A binder to this site on a DUF222 domain-containing protein from Mycobacteriaceae faces a mixed chemical problem. The surface is rich in arginines, whose charged tips sit on long hydrocarbon stems, and acidic and nonpolar residues lie among them. The binder here is an antibody Fv. Every structure and every effect on binding comes from a prediction model and its assessment of the interface, not from measurement.

Target sequence: MSSILASERDLERTIVGEALDHLNAACKEIDALSVHALTRSELHEVLSRLDAGEKRLATAQQRLLGRMVATETASPPRFDPAAVLARRLRISPAEARQRIAAAEQTSD

Starting design: VH: QVQLQESGAGLVKPSETLSLTCGVAGGSFSLFEYSWIRQPPGKGLEWIGEIFGSGSTNYNPSLKSRVTISVDTSKSQFSLKLSSVTAADTAVYYCAREIDSDSYSFALEYWGQGTLVTVSS VL: DIQMTQSPSILSASVGDRVTITCRASQSIGYNLAWYQQKPGKAPTLVIYDANRLHSGVPSRFSGTESGTEFTLTISSLQPDDFATYYCQQFYFFTSTFGQGTKLEIK

In silico complex, binder last:
């Protein structure tokens, strides 16, 4: 049985919130980047670093979806998880279902 | 514990842009969805739109062409701009935050006290 | 576009009465519905979320039901503090809509 004290939940929320705030700030800096002076080699390195970051974030997102799937307690489900995810992420319901299905397969 | 407060000009001239900010105190700002709602005097509630910590938005289709909602996570604030206002946009404007629950609900648990914005010459 | 039709628009009742307010959705929305109470000059307060779950601190005389596209808010024994305007709100998919409200008045 998972039991999380209120003080531990508050600390976890703070740590997660700060990490997401840093990610938002970094994304703003990336949006504002000027790359006019970079060489072809430097542009390729920037692309490589962005791609690696995207892949790391996708992996983290998959673990979060696995946590969400594992904590579902309703039977039958009261909410369609795909509809909730589609709204929050602004993706199609079909894409949301695919991501949830992938998380179910890897949550073992 | 969580407190929301609307701020901005209470009087706006026709054809100009209504601009409001909601400050959020308590809890983690970036983990929740935030909404703007308005209520013309003596009338019902109208949902304007919502914003997530990611900056993603959804808007009321009837207002979508005139509405911009934005977020500044470093200041724990989100904002509303409504362009090309008319007398019909006179209302009390509320900001709100989604419920903190074990469900996937978008129900609005915390509301600001509201601020009247009057559109008048 | 999901429309929420709320009835009645005005409900007159006495302290101790059992009252029921109804919202009908124009299509299936599952449990994506909340009920709010609003007193004059005040912001709305959450009463029911997920169609039938009581929000923390709300008296147990309040309850919600879901049956297809029909949602109800029931107050089992009306108290003086319950005279207010009540709104339903749907939040299915990408938009949200409020019902037009029900003013609950003292008879």
């Amino acid at each position: 049985m998972s039991s999380i004290l209120a003080s531990e939940r508050d600390l976890e929320r703070t740590i997660v919130g700060e990490a997401l705030d840093h990610l938002n700030a970094a994304c703003k800096e990336i949006d504002a980047l000027s790359v006019h002076a970079l060489t072809r080699s430097e542009l390729h390195e920037v692309l490589s670093r962005l791609d690696a970051g995207e892949k790391r974030l996708a992996t983290a997102q998959q673990r979060l979806l696995g946590r969400m799937v594992a904590t579902e307690t309703a039977s039958p489900p009261r909410f369609d998880p795909a509809a909730v995810l589609a709204r929050r992420l602004r993706i199609s319901p079909a894409e949301a279902r695919q991501r949830i299905a992938a998380a179910e397969q890897t949550s073992d | 514990q969580v407190q929301l407060q609307e701020s901005g000009a209470g009087l706006v001239k026709p054809s100009e842009t209504l601009s409001l900010t909601c400050g959020v105190a308590g809890g983690s700002f970036s983990l929740f969805e935030y909404s703007w709602i308005r209520q013309p005097p003596g009338k019902g509630l109208e949902w304007i739109g919502e914003i997530f910590g990611s900056g993603s938005t959804n808007y009321n289709p009837s207002l979508k062409s005139r509405v911009t909602i934005s977020v500044d996570t470093s200041k724990s604030q989100f904002s509303l701009k409504l362009s090309s206002v008319t007398a019909a946009d006179t209302a009390v404007y509320y900001c709100a935050r989604e419920i903190d629950s074990d469900s996937y609900s978008f129900a609005l648990e915390y509301w600001g006290q509201g601020t009247l914005v009057t559109v008048s010459s | 576009d999901i429309q929420m039709t709320q009835s009645p628009s005005i409900l007159s009742a006495s302290v101790g009465d059992r009252v029921t307010i109804t919202c009908r959705a124009s299509q299936s929305i599952g449990y994506n519905l909340a009920w709010y109470q609003q007193k004059p000059g005040k912001a709305p307060t959450l009463v029911i979320y997920d169609a039938n779950r009581l929000h923390s601190g709300v008296p147990s005389r309040f309850s919600g039901t879901e049956s297809g596209t029909e949602f109800t808010l029931t107050i089992s024994s009306l108290q003086p503090d319950d005279f207010a305007t009540y709104y339903c709100q749907q939040f299915y998919f990408f938009t949200s809509t409020f019902g037009q409200g029900t003013k609950l008045e003292i008879k």

Numbering is sequential along each chain. Binder residues carry the prefix VH or VL, and all others belong to the target. Each trial is compared with the baseline, the best design so far.

## Trial 1: VL F93G

Does VL F93G make a better binder, given that this CDR-L3 phenylalanine rests against the target's Ala83 and Pro93 and makes a backbone hydrogen bond to Arg87?

Yes, it is predicted to, and it becomes the baseline. Glycine gives up the packing but keeps the bond, while VH Tyr104 shifts from Met68 to Pro77 and Pro81. Less bulk or a more flexible loop may let the Fv settle more comfortably.

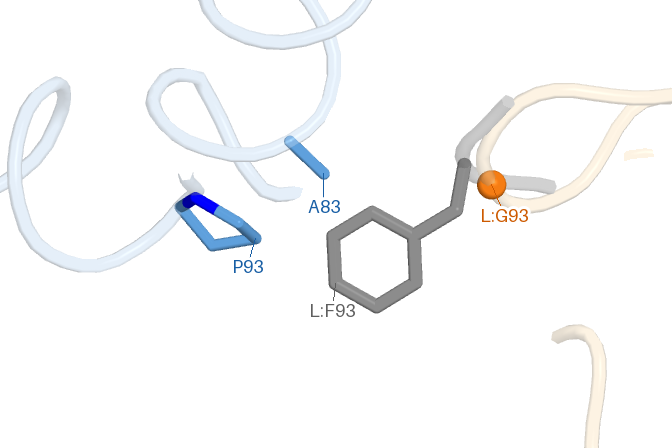
VL F93G beside target Ala83 and Pro93, with the old side chain gray, the new one orange and target residues blue. The close-ups each come from a single predicted structure, whose polar contacts are dashed; a bond that most other predictions lack is treated as absent in the text.

## Trial 2: VH F52Y and N58Y

In CDR-H2, VH Phe52 lies against Arg87 and Arg88, and VH Asn58 grazes Arg87. Is VH F52Y with N58Y an improvement or a regression?

A predicted regression, so the baseline stays. VH Tyr58 meets Arg87 and Arg90 and hydrogen-bonds to the Arg87 backbone, but VH Tyr52 retains only Arg88. VH Tyr104 also loses its bond to Glu72. The two tyrosines may crowd the arginines, though neither can be blamed alone.

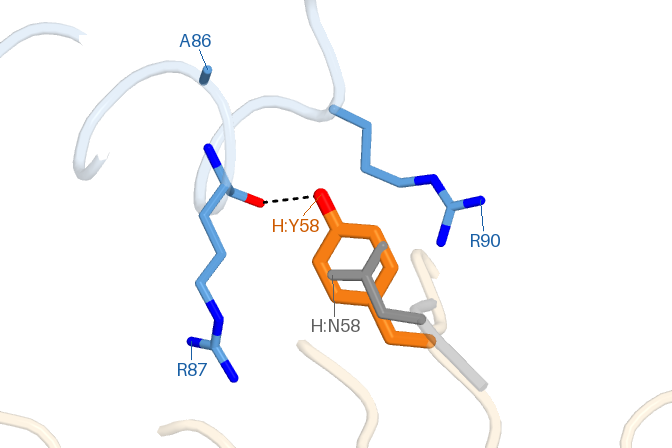
VH N58Y with target Ala86, Arg87 and Arg90.

## Trial 3: VL T95Y

VL Thr95 in CDR-L3 holds Arg87 through a backbone hydrogen bond. Does VL T95Y make the binder stickier?

No, it is modelled as less sticky and is dropped. The tyrosine only brushes Arg87, and VH Tyr104 loses packing against Glu72 and Pro77. Losing the backbone bond in this setting is a plausible cause.

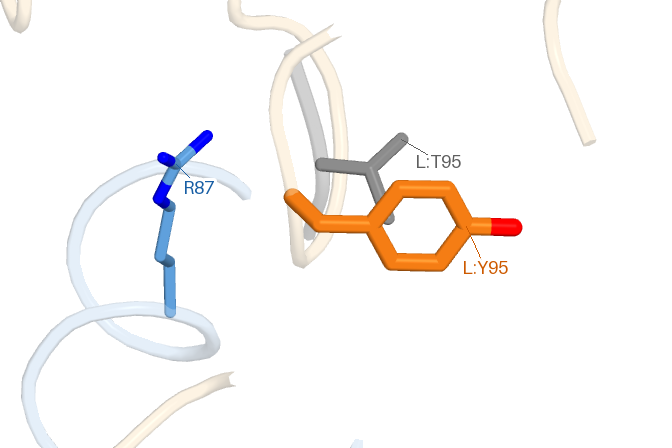
VL T95Y beside target Arg87.

## Trial 4: VL Y31E

VL Tyr31 in CDR-L1 leans on Arg78 and Phe79 in a target loop. How does VL Y31E alter the interaction?

The computed interaction is diminished, so tyrosine stays. Glutamate forms a salt bridge with Arg78 but surrenders the packing on both residues. A charge pair that competes with water probably cannot repay the lost nonpolar contact.

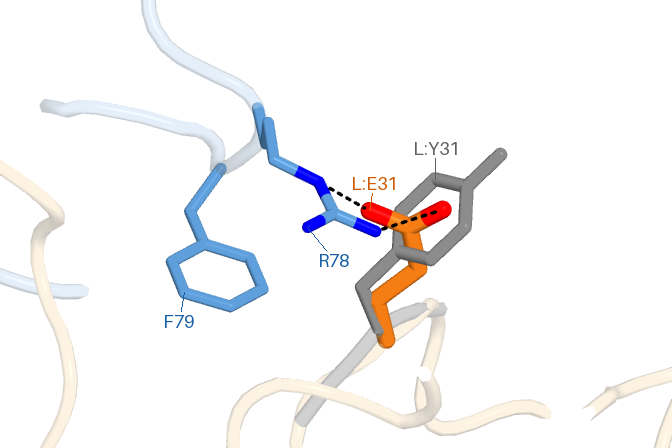
VL Y31E with target Arg78 and Phe79.

## Trial 5: VH F106H

VH Phe106 in CDR-H3 nestles against Val84, Arg87 and Arg88. Would binding suffer with VH F106H?

Yes, predicted binding suffers, and the baseline stands. Histidine keeps only Arg87, and the backbone bond from VL Thr95 disappears, although hydrogen bonds form elsewhere. The smaller, more polar ring seems less able to cover the valine and the arginine stems.

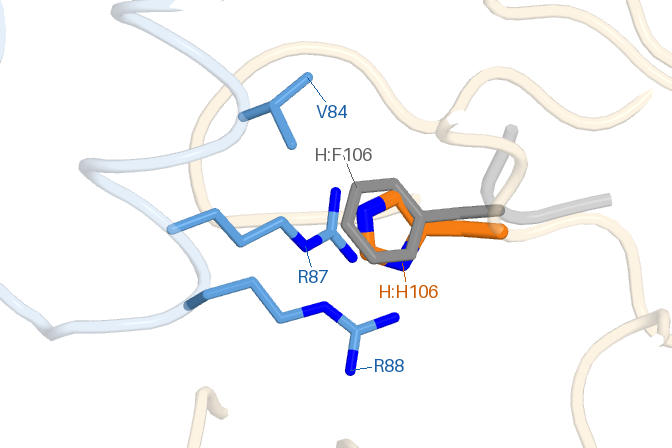
VH F106H among target Val84, Arg87 and Arg88.

## Trial 6: VL N52V and F94P

VL Asn52 in CDR-L2 hydrogen-bonds to Arg78, while VL Phe94 in CDR-L3 covers Ala86, Arg87 and Pro93. Do VL N52V and F94P leave the target bound more firmly?

No, far less firmly in the prediction, and both are discarded. Valine trades the hydrogen bond for contact with Pro76, and proline finds no lasting partner. The lost bond, the missing aromatic ring and proline's constraint on the loop could each contribute.

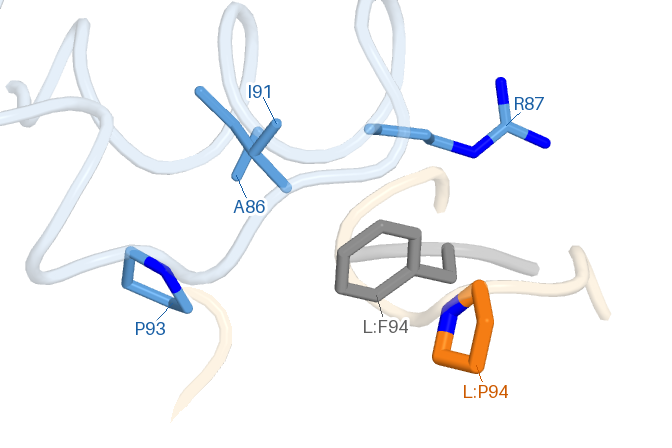
VL F94P with target Ala86, Arg87, Ile91 and Pro93.

## Trial 7: VH F52N

Does VH F52N, which replaces the ring lying against Arg87 and Arg88, make a better binder?

Yes, by prediction, and it joins the baseline. Asparagine only skims Arg88 and Arg90, but VH Glu33 now forms salt bridges with both, and VH Ser30 gains a hydrogen bond to Asp21. The smaller side chain probably gives the glutamate room to reach the arginines.

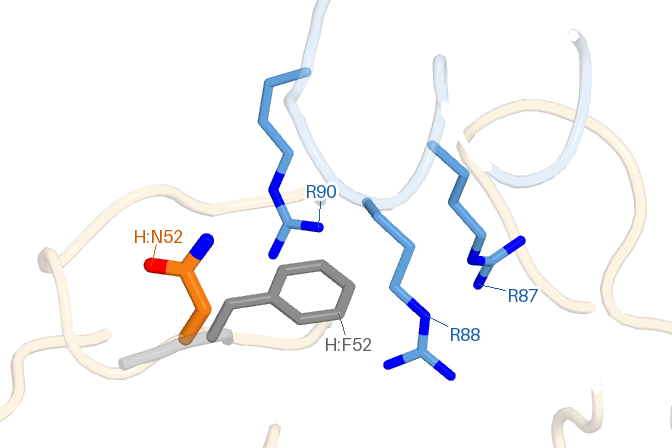
VH F52N near target Arg87, Arg88 and Arg90.

## Trial 8: VH S28R and VL F94Y

VH Ser28 in CDR-H1 scarcely reaches Arg13 and Thr14, while VL Phe94 now contacts Ala86, Arg87 and Arg90. Is VH S28R with VL F94Y an improvement or a regression?

Neither: predicted binding is on par, and the baseline is unchanged. Tyrosine keeps Ala86 and Arg87 and hydrogen-bonds to the Ile91 backbone. The new arginine brings positive charge against Arg13, which loses its salt bridge to VH Asp100. A gain and a loss may be cancelling.

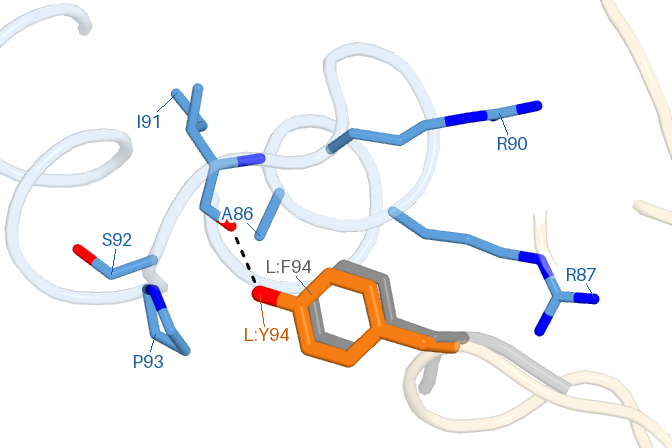
VL F94Y with target Ala86, Arg87, Arg90 and Ile91.

## Trial 9: VH L31T

VH Leu31 in CDR-H1 lies along Arg13. Does VH L31T make the binder stickier?

No, it is computed to be far less sticky, so leucine remains. Threonine touches Val16 instead. Its short, polar side chain probably cannot cover the arginine stem, though this modest change in contacts hardly explains so large a drop.

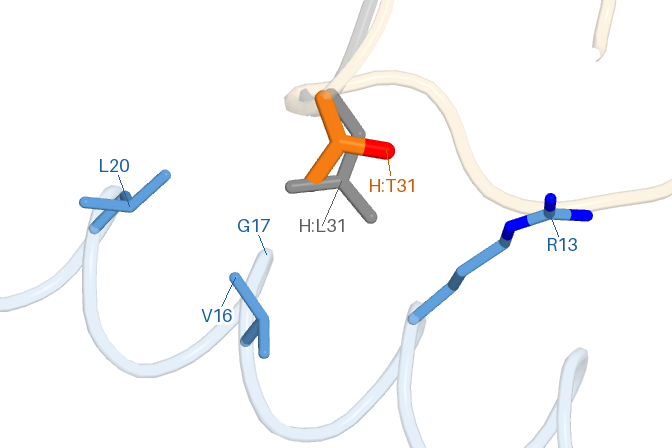
VH L31T with target Arg13, Val16, Gly17 and Leu20.

## Trial 10: VH T57A

VH Thr57 in CDR-H2 makes only glancing contact with Arg90. What does VH T57A do to the interaction?

It leaves the modelled interaction essentially unaltered and is not adopted. Alanine touches Arg90 just as lightly, suggesting that the threonine side chain contributes little.

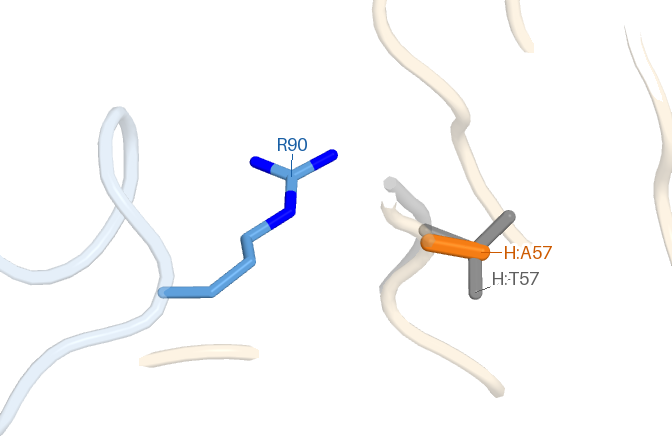
VH T57A near target Arg90.

## Trial 11: VH S30Y and T57E

VH Ser30 in CDR-H1 sits against Gly17 and hydrogen-bonds to Asp21, while VH Thr57 grazes Arg90. Would binding suffer with VH S30Y and T57E?

Yes, it is expected to, and neither is kept. Tyrosine preserves serine's contacts, and glutamate adds a backbone hydrogen bond to Arg90. However, VH Glu33 loses its bridge to Arg88, and VH Gly53 its bond to Asn24. Together the replacements may displace useful neighbors.

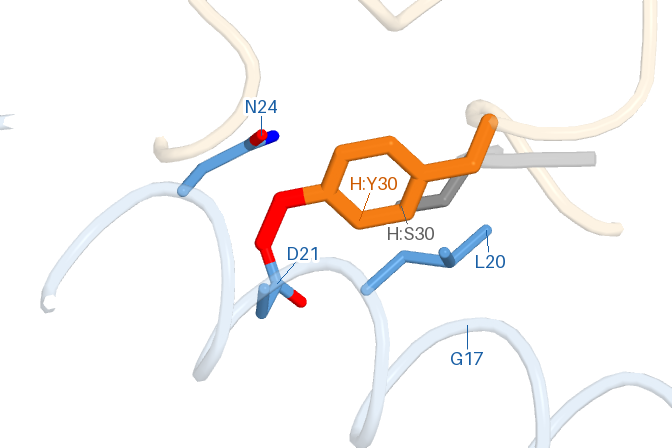
VH S30Y with target Gly17, Leu20, Asp21 and Asn24.

## Trial 12: VH S28E and N58Y

VH Ser28 skims Arg13 and Thr14, and VH Asn58 now rests on Arg90. Is the target held more firmly after VH S28E and N58Y?

No, less firmly by prediction, so the baseline stays. Glutamate touches Arg13 and Gly17 without forming a salt bridge. Tyrosine repeats its trial 2 contacts, while VL Phe91 loses packing on Arg87 and VL Phe94 on Arg90. It may compete with those rings, but VH N58Y is never tested alone.

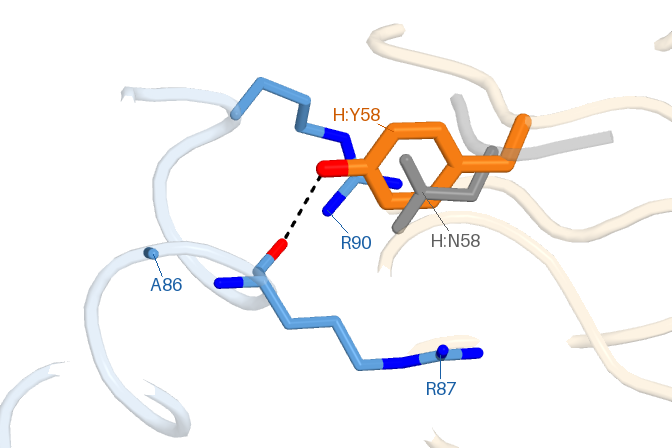
VH N58Y beside target Ala86, Arg87 and Arg90.

## Trial 13: VH Y104T

VH Tyr104 in CDR-H3 spans Glu72, Phe79, Pro81 and Val84. Does VH Y104T make a better binder?

No, predicted binding is about the same, and tyrosine is retained. Threonine keeps only Val84. The ring's other contacts, several of which come and go between variants, apparently add little.

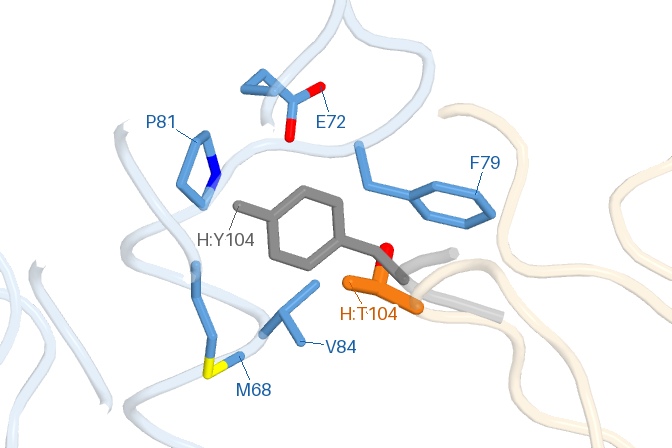
VH Y104T with target Met68, Glu72, Phe79, Pro81 and Val84.

## Trial 14: VH S28H and VL N32I

VH Ser28 lies at the fringe of Arg13 and Thr14, and VL Asn32 in CDR-L1 contacts Phe79. Is VH S28H with VL N32I an improvement or a regression?

A predicted improvement, and both enter the baseline. Histidine fits against Asp10, Arg13 and Thr14 and hydrogen-bonds to Asp10, while isoleucine gives Phe79 a nonpolar partner. Arg78 also gains a salt bridge with framework VL Glu66 and is no longer close to the like charge of VL Arg53. Either replacement, or both, could be responsible.

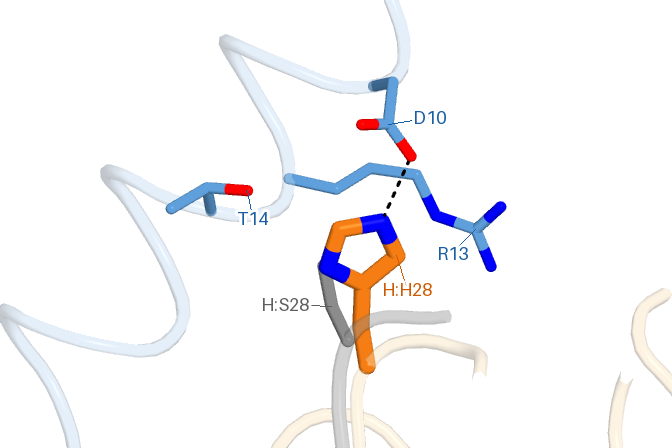
VH S28H with target Asp10, Arg13 and Thr14.

## Trial 15: VL Y31L

VL Tyr31 still leans on Arg78 and Phe79. Does VL Y31L make the binder stickier?

No, it is modelled as about equally sticky, so the baseline stands. Leucine maintains both contacts. Alongside the glutamate result, this suggests that the position needs nonpolar bulk, which need not be aromatic.

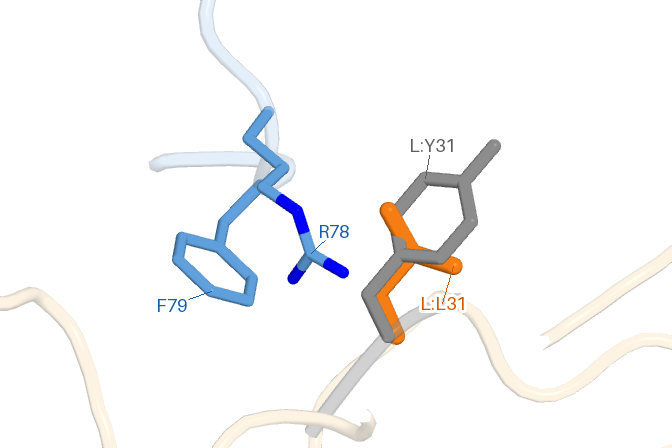
VL Y31L beside target Arg78 and Phe79.

## Trial 16: VH F32Y

VH Phe32 in CDR-H1 has no consistent contact with the target. How does VH F32Y alter the interaction?

The computed interaction hardly changes, and phenylalanine stays. Tyrosine does not engage the target either, so its hydroxyl presumably has nothing to add.

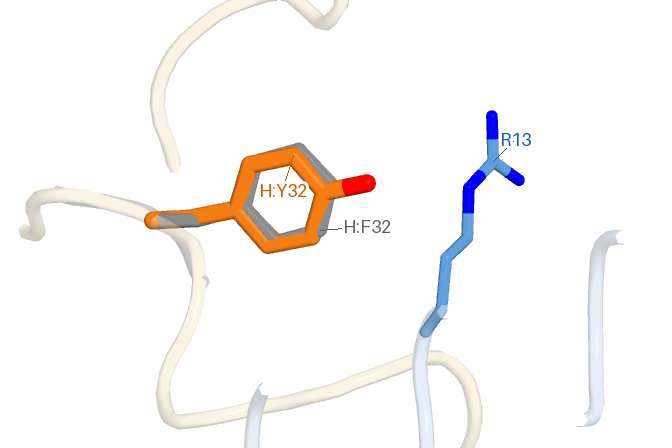
VH F32Y with target Arg13.

## Trial 17: VL T95Y

VL Thr95 still makes its backbone hydrogen bond to Arg87. Would binding suffer if VL T95Y were made on the present baseline?

No, predicted binding holds steady, though the replacement is not carried forward. Unlike in trial 3, tyrosine preserves the bond. Its cost seems to depend on whether the surrounding design keeps that backbone in place.

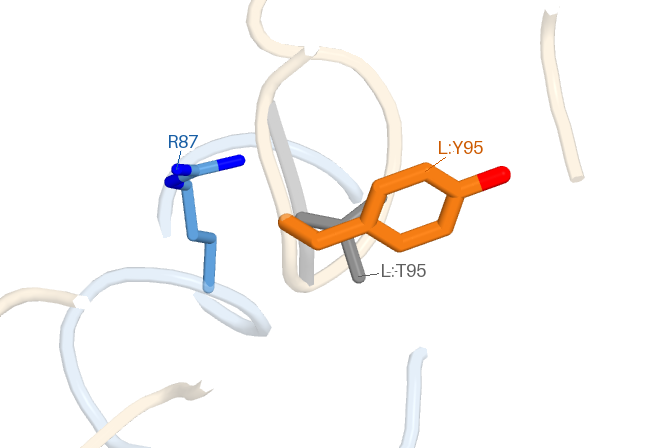
VL T95Y with target Arg87.

## Trial 18: VH S105D

VH Ser105 in CDR-H3 makes a backbone hydrogen bond to Arg88. Does VH S105D leave the target bound more firmly?

No, about as firmly in the prediction, so serine remains. Aspartate loses the bond and only brushes Arg88, forming no salt bridge. The contacts do not explain why that loss is tolerated.

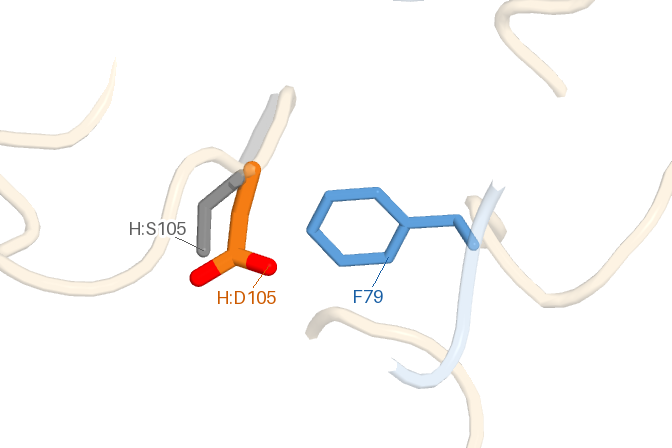
VH S105D with target Phe79.

## What does this target want from a binder?

The best design is that of trial 14, combining VH S28H and F52N with VL N32I and F93G. It is predicted to bind far better than the start, and its interface is modelled with confidence.

Final design: VH: QVQLQESGAGLVKPSETLSLTCGVAGGHFSLFEYSWIRQPPGKGLEWIGEINGSGSTNYNPSLKSRVTISVDTSKSQFSLKLSSVTAADTAVYYCAREIDSDSYSFALEYWGQGTLVTVSS VL: DIQMTQSPSILSASVGDRVTITCRASQSIGYILAWYQQKPGKAPTLVIYDANRLHSGVPSRFSGTESGTEFTLTISSLQPDDFATYYCQQFYGFTSTFGQGTKLEIK

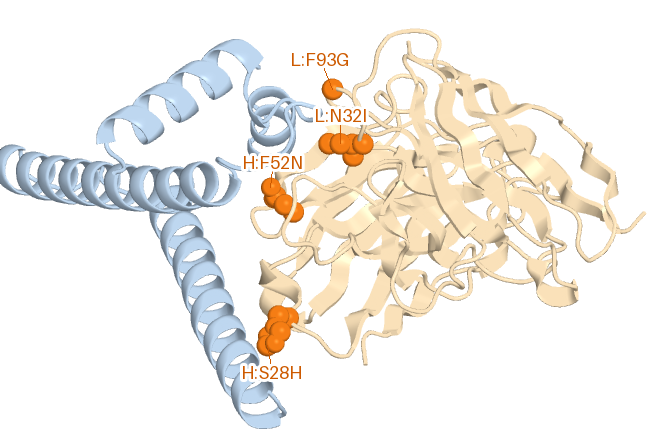
The whole final complex, with the target pale blue, the binder pale orange and side chains that differ from the start as orange spheres.

The predictions favor engaging both the tips and the stems of the target's arginines. Acidic residues meet the tips: VH Asp100 pairs with Arg13, VH Glu50 with Arg87, VH Glu98 with Arg88, VH Glu33 with Arg88 and Arg90, and VL Glu66 with Arg78. These are not varied directly. Single replacements do support nonpolar bulk at VH Leu31, VH Phe106 and VL position 31, where tyrosine or leucine serves. The case for an aromatic ring at VL position 94 rests on paired replacements.

Around Arg87 and Arg88, the predictions prefer a compact asparagine at VH position 52, glycine at VL position 93 and intact CDR-L3 backbone bonds. Elsewhere they favor VH His28 near Asp10 together with VL Ile32 against Phe79. They disfavor trading nonpolar packing for polar or charged groups, even when a salt bridge results, and adding bulky residues whose new contacts come at their neighbors' expense.